# Fitting an antibody to the biofilm growth-associated repressor

A protein surface that mixes acidic, basic and nonpolar side chains poses an awkward chemical problem. Covering the nonpolar groups is favorable, but each polar group buried along with them gives up its water and needs a new partner. The site considered here, formed by helices, loops and a strand of the biofilm growth-associated repressor from Pseudomonadota, is such a surface. The binder is an antibody Fv.

Target sequence: MNTYSDQDFESMAQALSALSHDNRLRIVHWLAKPEQHFPPQVDGDLVSDGVCVGFITEKIGLKQPTVTNHMKVLQEAGLVKSKRIKNWVFYKLQEDRLRHLLESVHVLTGSKHST

Starting Fv: VH: EVQLVESGGGLVQPGGSLRLSCAASGFTFSDFAMNWVRQAPGKGLEWVGEIGSKMKKYTTHYAESVKGRFTISRDDSKNSLYLQMNSLKTEDTAVYYCARLGLGIFQDDDPSERMAPWGQGTTVTVSS VL: DIVMTQTPLSLSVTPGQPASISCKSSQSLVNVFDVTDLNWVLQKPGQSPQRLIYEVSKRDSGVPDRFSGSGSGTDFTLKISRVEAEDVGVYYCMQYKNGYTFGQGTKLEIK

The predicted pose of the binder on its target:
Amino acid sequence: MNTYSDQDFESMAQALSALSHDNRLRIVHWLAKPEQHFPPQVDGDLVSDGVCVGFITEKIGLKQPTVTNHMKVLQEAGLVKSKRIKNWVFYKLQEDRLRHLLESVHVLTGSKHST
Amino acid sequence: EVQLVESGGGLVQPGGSLRLSCAASGFTFSDFAMNWVRQAPGKGLEWVGEIGSKMKKYTTHYAESVKGRFTISRDDSKNSLYLQMNSLKTEDTAVYYCARLGLGIFQDDDPSERMAPWGQGTTVTVSS
Amino acid sequence: DIVMTQTPLSLSVTPGQPASISCKSSQSLVNVFDVTDLNWVLQKPGQSPQRLIYEVSKRDSGVPDRFSGSGSGTDFTLKISRVEAEDVGVYYCMQYKNGYTFGQGTKLEIK
């Protein structure tokens, strides 16, 4: 593919907008290395299943509806994936998708060199 | 439990207008983009258009064959999707489906987010 | 503007035999996340369409494992390893990389 569709530009813009918030960047940072930032979970593995919304809420110190909205913004931008185990929601960073998205944005500037 | 139900189809003369409705239930309607797809008698599926979610600011996109004649709208408070069809042509004769084609692909284990529901369809006949 | 071309347009298959449907797009379906925006949809006789496979190869819930999708970029294949009577209907590939486009459909019938 040598050109980007309108939907590609929309996806890149949505992803950049989702990352344009200090708290969402903190969440992405923690989800990238969840075992460094969160204790073990009873239901669901931190790495394979993701981080429970409750742990994210506790660590960031915001009200849970605010955290849930931040997670929805990240999820609708394609940057996180959620999983429901029993009655709990777990969030996992889509590291490969984020990397490919940011590489696509980088290429727009013409500054990327083949590596 | 997840349902899409179309209504408003009927017989219309060429050049006429018709408004289709789609009632949604069983999921958070405002979170999803919604689509209209049609199927002419004995023919394949043809995408008509899409309206984005609330977070996408309800942006619309249309197939070239209907652009300028059809308008998609939604009312999230009523869980309803609409298709206003103007300047109808005989080639617009089809069964019209409402559907979720755009996916909540990033929430694989939530049935409501992964579902791709289609309605039963409503028939529009444009004939003189 | 993305054209989806299916082959064949019709299949008549003896029960228990395999079937294969090809779908070709006029442009790459790989998006900026390196995800390929290709689904397969089945419309059984007298029914509304239903999604069978998403993201090239991922089966929807309840879809038997005799259905498999494969492909990359512009060339995609749906295979049914052993056709059963309940598999009759019209199969469409659908792209969602830029707008939405269905292939022409492939009608599967039992001999």

Every statement about binding here comes from a prediction, and the structures too are computed rather than measured. Residues are numbered sequentially along each chain, not by an antibody scheme. Each mutant is made from, and compared with, the best design so far, called the parent.

## Heavy-chain Q107D and light-chain V32I

With heavy-chain Q107D and light-chain V32I, predicted binding is weaker than in the parent. Heavy-chain Gln107, in CDR-H3, rests against target Ser82 and hydrogen-bonds to it. Light-chain Val32, in CDR-L1, nestles among target Tyr4, Asp8, Met12 and Ser104, while its backbone pairs with that of target Leu101.

Aspartate shortens the reach of glutamine and adds a charge, and isoleucine adds bulk in close quarters. Either could be responsible, and the mutant has no reliable modelled pose to help decide. Neither mutation is kept.

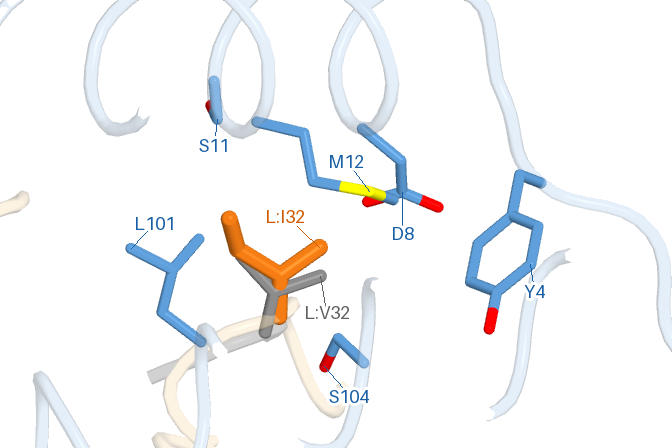
Light-chain V32I, with the old side chain gray, the new one orange, and target residues including Tyr4, Asp8, Met12, Leu101 and Ser104 blue. Dashes in these pictures mark polar contacts in a single prediction; the text counts only contacts that most of the models share.

## Heavy-chain K56S

The complex bearing heavy-chain K56S is predicted to be far looser than the parent's. In CDR-H2, Lys56 lies along target Gln14 and hydrogen-bonds to it. Serine can also form hydrogen bonds, but is probably too short to span this gap. That inference rests on the parent alone, since the mutant cannot be placed on the target with confidence. Lysine stays.

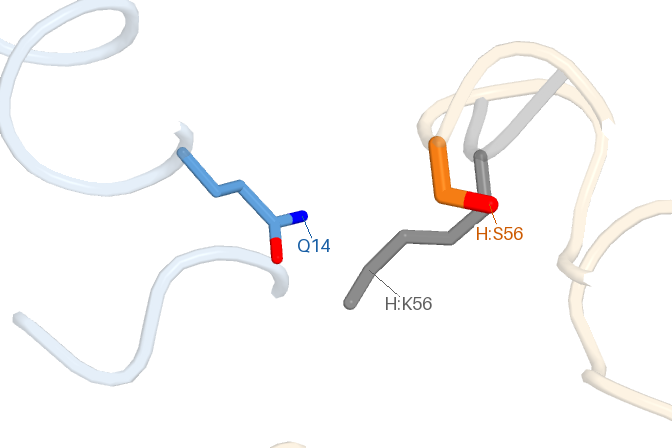
Heavy-chain K56S beside target Gln14.

## Heavy-chain D31G and light-chain F33V

Together, heavy-chain D31G and light-chain F33V greatly weaken predicted binding. In the parent, heavy-chain Asp31 in CDR-H1 forms a salt bridge with target Lys72, though it also sits near the like charge of target Glu76. Light-chain Phe33 in CDR-L1 presses against target Arg97 and Leu101.

Glycine removes the charge, and valine replaces a broad ring with a small branched group. The mutant's pose is uncertain, and this pairing cannot show how the damage divides. Both mutations are dropped.

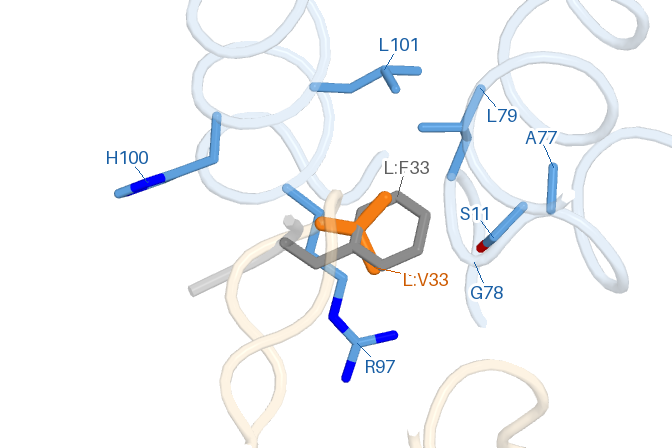
Light-chain F33V among target residues including Ser11, Leu79, Arg97 and Leu101.

## Heavy-chain D110N and light-chain D34G

The predicted outcome of heavy-chain D110N with light-chain D34G is better engagement of the target. Heavy-chain Asp110 in CDR-H3 has no steady partner, and the asparagine replacing it only grazes target Arg84. Light-chain Asp34 in CDR-L1 leans on target His100, whereas glycine hardly reaches it.

Nearby, the backbone of light-chain Val32 gains a hydrogen bond to target Ser104, and light-chain Phe33 gains contact with target Ala15. The backbone of light-chain Lys97 loses its bond to target Ser5. Glycine may let CDR-L1 settle more comfortably, but neither mutation can take sole credit. The double mutant becomes the parent.

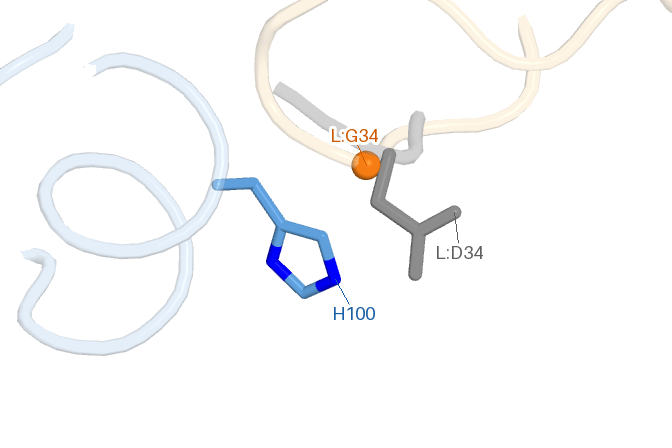
Light-chain D34G beside target His100.

## Heavy-chain D31Q

In the heavy-chain D31Q mutant, computed binding is about as strong as in the parent. Glutamine merely brushes target Lys72 and Glu76, giving up aspartate's salt bridge to the former and its repulsion from the latter. Heavy-chain Ile105 also picks up contact with target Ser11. The lost attraction and relieved repulsion may roughly cancel, which is why a salt bridge should be judged with its neighbors. The parent keeps aspartate.

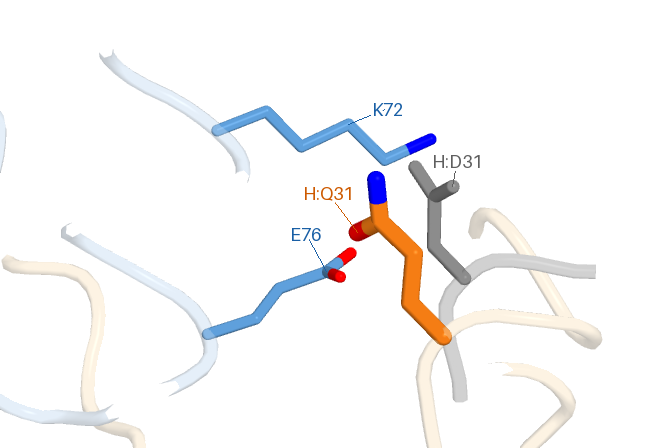
Heavy-chain D31Q with target Lys72 and Glu76.

## Light-chain K97Y

The complex bearing light-chain K97Y is expected to be about as tight as the parent's. Lys97, in CDR-L3, forms a salt bridge with target Asp8. Tyrosine substitutes a hydrogen bond and lies against target Ser5 and Asp8, while the backbone bond to target Gln7 persists. Light-chain Phe33 loses touch with target Ala15. This looks like an even trade of interactions, and the mutation is not carried forward.

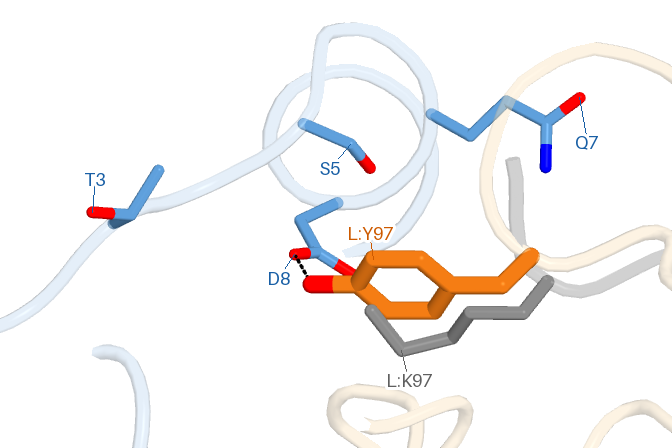
Light-chain K97Y with target Thr3, Ser5, Gln7 and Asp8.

## Light-chain G34S

Light-chain G34S weakens predicted binding. Serine makes fuller contact with target His100 than glycine does, and heavy-chain Asp109 gains contact with target Lys83. However, light-chain Phe33 parts from target Ala15, and light-chain Val35 from target Arg97.

Even a small side chain here may hold the neighboring residues away from their best positions. More contact at one residue need not mean a better interface. Glycine stays.

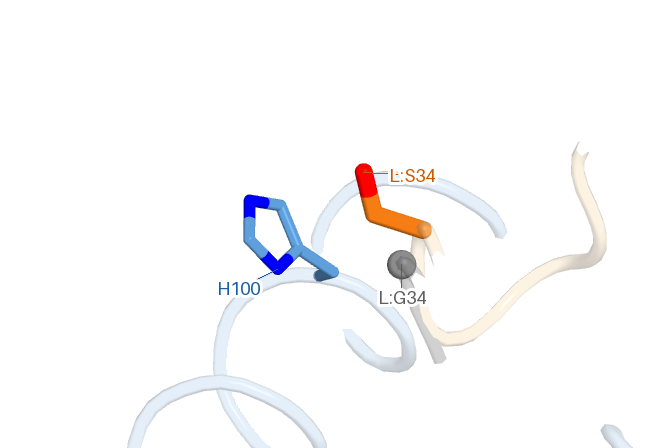
Light-chain G34S beside target His100.

## Light-chain F33E

The computed outcome of light-chain F33E is a large loss of binding. The parent's ring touches target Ala15, Arg97 and Leu101. Glutamate might seem a natural partner for the arginine, but it would also bring a charge against nonpolar side chains and give up the ring's broad surface. With no trustworthy pose for the mutant, this explanation is tentative, though it agrees with the earlier loss involving F33V. Phenylalanine is retained.

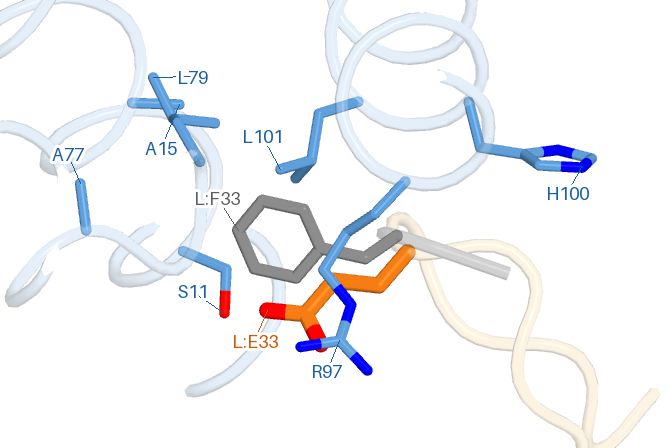
Light-chain F33E among target residues including Ala15, Leu79, Arg97 and Leu101.

## Heavy-chain D108T

In the heavy-chain D108T mutant, modelled binding is stronger than in the parent. Asp108 in CDR-H3 only skims target Ser82, whereas threonine hydrogen-bonds to it. Heavy-chain Ile105 now meets target Glu76, and heavy-chain Gln107 gains contact with target Lys81 and a backbone hydrogen bond to target Gln75. Heavy-chain His61, in the framework, loses its bond to target Glu10.

A neutral hydroxyl is cheaper to take out of water than a carboxylate, and the benefit may extend to how the whole loop sits. This mutant becomes the parent.

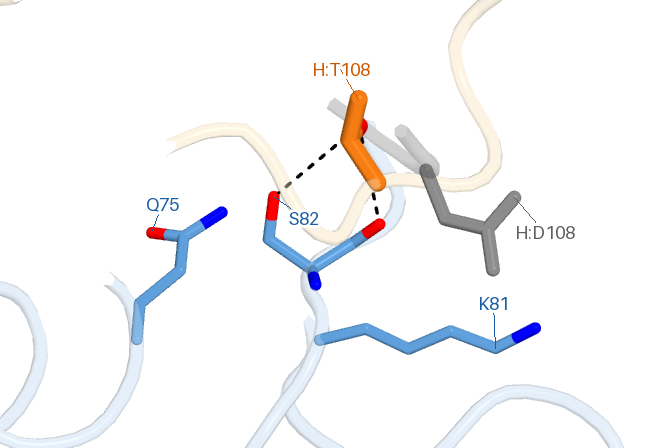
Heavy-chain D108T with target Gln75, Lys81 and Ser82.

## Heavy-chain I105N

The complex bearing heavy-chain I105N is predicted to be tighter than the parent's. Ile105 in CDR-H3 sets a nonpolar side chain against charged target Glu76. Asparagine instead hydrogen-bonds to target Ser11 and Gln14, rests on target Ala77, and pairs backbone to backbone with target Gly78.

A compact amide, able to both donate and accept hydrogen bonds, seems well matched to this polar spot. The gain comes despite lost bonds from heavy-chain Lys56, Gln107 and Thr108 to target Gln14, Arg97 and Ser82, respectively. The mutation is carried forward.

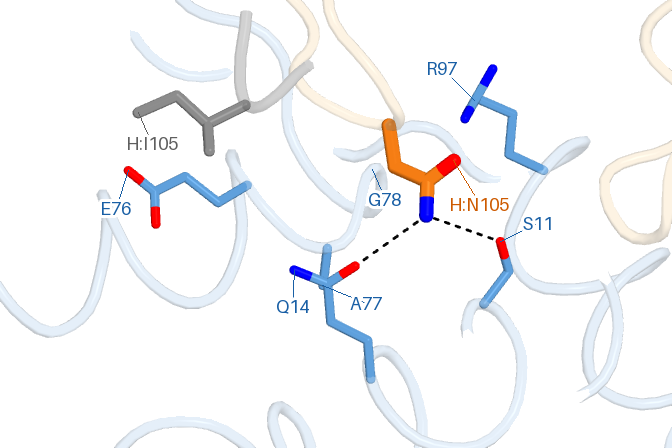
Heavy-chain I105N, with the old binder laid onto the new pose, near target Ser11, Gln14, Glu76, Ala77 and Gly78.

## Light-chain V32Y and F33M

Light-chain V32Y and F33M together sharply weaken predicted binding. Compared with valine, tyrosine gains target Ser11 but loses packing against target Tyr4, Asp8 and Ser104, along with the backbone pairing to target Leu101. Methionine keeps phenylalanine's contacts with target Arg97 and Leu101 and exchanges Ser11 for Leu79.

Heavy-chain Asn105 also loses its hydrogen bonds to target Ser11 and Gln14, and bonds regained by heavy-chain His61, Gln107 and Thr108 do not compensate. The bulky tyrosine may intrude on the asparagine's site, but loss of the phenylalanine ring could matter as much. The parent stands.

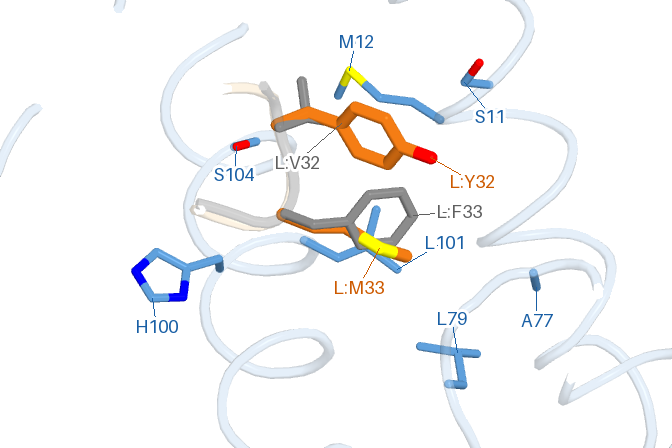
Light-chain V32Y and F33M among target residues including Ser11, Met12, Leu79, Leu101 and Ser104.

## Heavy-chain Q107K and light-chain G34N

The expected outcome of heavy-chain Q107K with light-chain G34N is poorer engagement of the target. Heavy-chain Gln107 lies against target Gly78, Lys81 and Arg97. Lysine shifts to target Gln75 and Glu76, forming a salt bridge with the latter and a backbone pairing with target Ser82. Light-chain Asn34 contacts and hydrogen-bonds to target His100, which glycine scarcely meets.

These additions look attractive, yet heavy-chain Asn105 again loses its bonds to target Ser11 and Gln14. That loss, or the return of a side chain at light-chain position 34, may outweigh them. Neither mutation is kept.

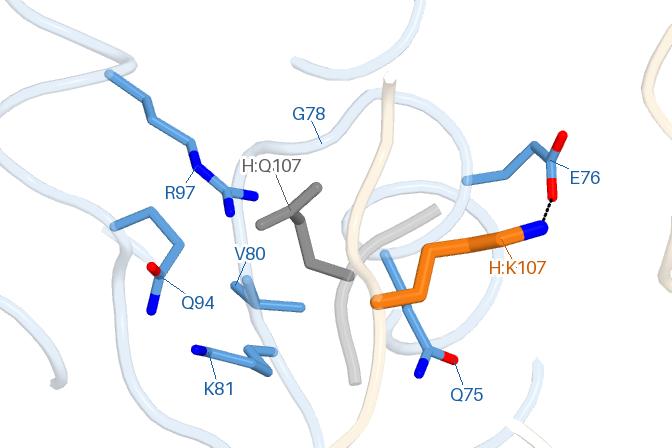
Heavy-chain Q107K among target residues including Gln75, Glu76, Gly78, Lys81 and Arg97.

## Heavy-chain N105Y

In the heavy-chain N105Y mutant, predicted binding is weaker than in the parent. Tyrosine preserves the hydrogen bond to target Ser11 and the backbone pairing with Gly78, but gives up target Gln14 and Ala77. Heavy-chain Lys56, Gln107 and Thr108 recover the bonds they had alongside isoleucine. The site appears to suit a small amide that bridges target Ser11 and Gln14 better than either bulkier residue. Asparagine stays.

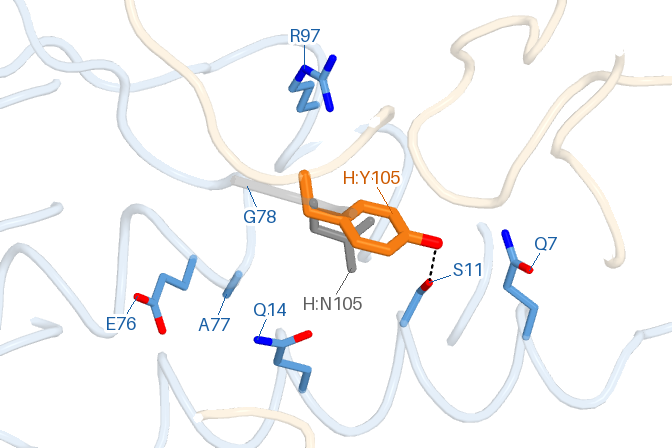
Heavy-chain N105Y among target residues including Ser11, Gln14, Ala77 and Gly78.

## Heavy-chain S112E

The complex bearing heavy-chain S112E is computed to be tighter than the parent's. Ser112 in CDR-H3 has no consistent target contact, while the longer, negatively charged glutamate forms a salt bridge with target Arg84. Heavy-chain Lys56 regains its bond to target Gln14, and heavy-chain Asp31 no longer sits close to target Glu76, although light-chain Val32 loses target Tyr4. The likely benefit is a complementary charge at a previously idle position. The mutation is kept.

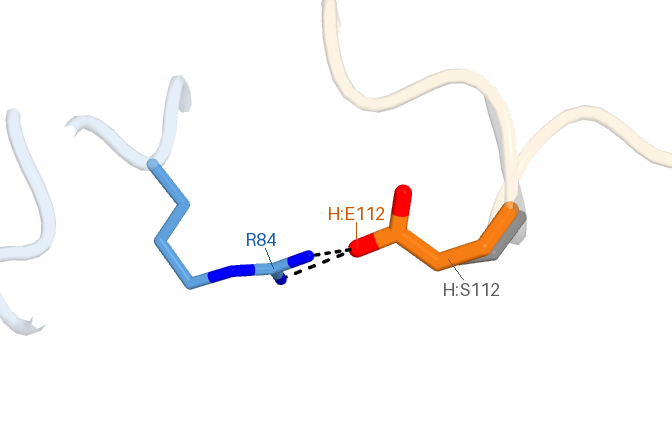
Heavy-chain S112E beside target Arg84.

## What this target wants from a binder

The best design carries heavy-chain I105N, D108T, D110N and S112E with light-chain D34G. It is predicted to bind far better than the starting Fv, and its interface is modelled with confidence.

Final Fv: VH: EVQLVESGGGLVQPGGSLRLSCAASGFTFSDFAMNWVRQAPGKGLEWVGEIGSKMKKYTTHYAESVKGRFTISRDDSKNSLYLQMNSLKTEDTAVYYCARLGLGNFQTDNPEERMAPWGQGTTVTVSS VL: DIVMTQTPLSLSVTPGQPASISCKSSQSLVNVFGVTDLNWVLQKPGQSPQRLIYEVSKRDSGVPDRFSGSGSGTDFTLKISRVEAEDVGVYYCMQYKNGYTFGQGTKLEIK

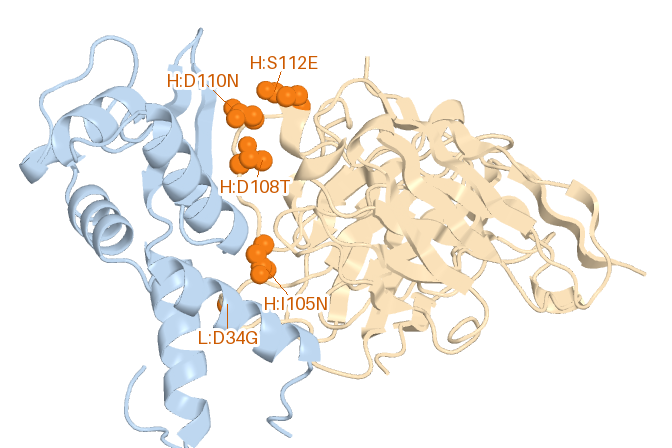
The whole final complex, with the target pale blue, the binder pale orange, and side chains that differ from the start as orange spheres.

On the light chain, the predictions favor compact Val32 and aromatic Phe33 against the helical patch around target Met12, Arg97 and Leu101, followed by glycine at position 34. Every mutant that replaces the phenylalanine fares far worse. CDR-L3 holds target Gln7 through its backbone and accepts lysine or tyrosine at position 97.

On the heavy chain, they favor polar groups with suitable reach: long Lys56 for target Gln14, small Asn105 between target Ser11 and Gln14, and threonine over aspartate at position 108. Heavy-chain Gln107 lies across target Gly78, Lys81 and Arg97, while heavy-chain Asp109 and Glu112 pair with Lys81 and Arg84 on the target's basic strand. Heavy-chain position 31, facing mixed charges, tolerates aspartate or glutamine.

The predictions argue against adding bulk or charge to light-chain positions 32 to 34, shortening heavy-chain Lys56, and accepting a new local contact at the cost of the hydrogen bonds around heavy-chain Asn105.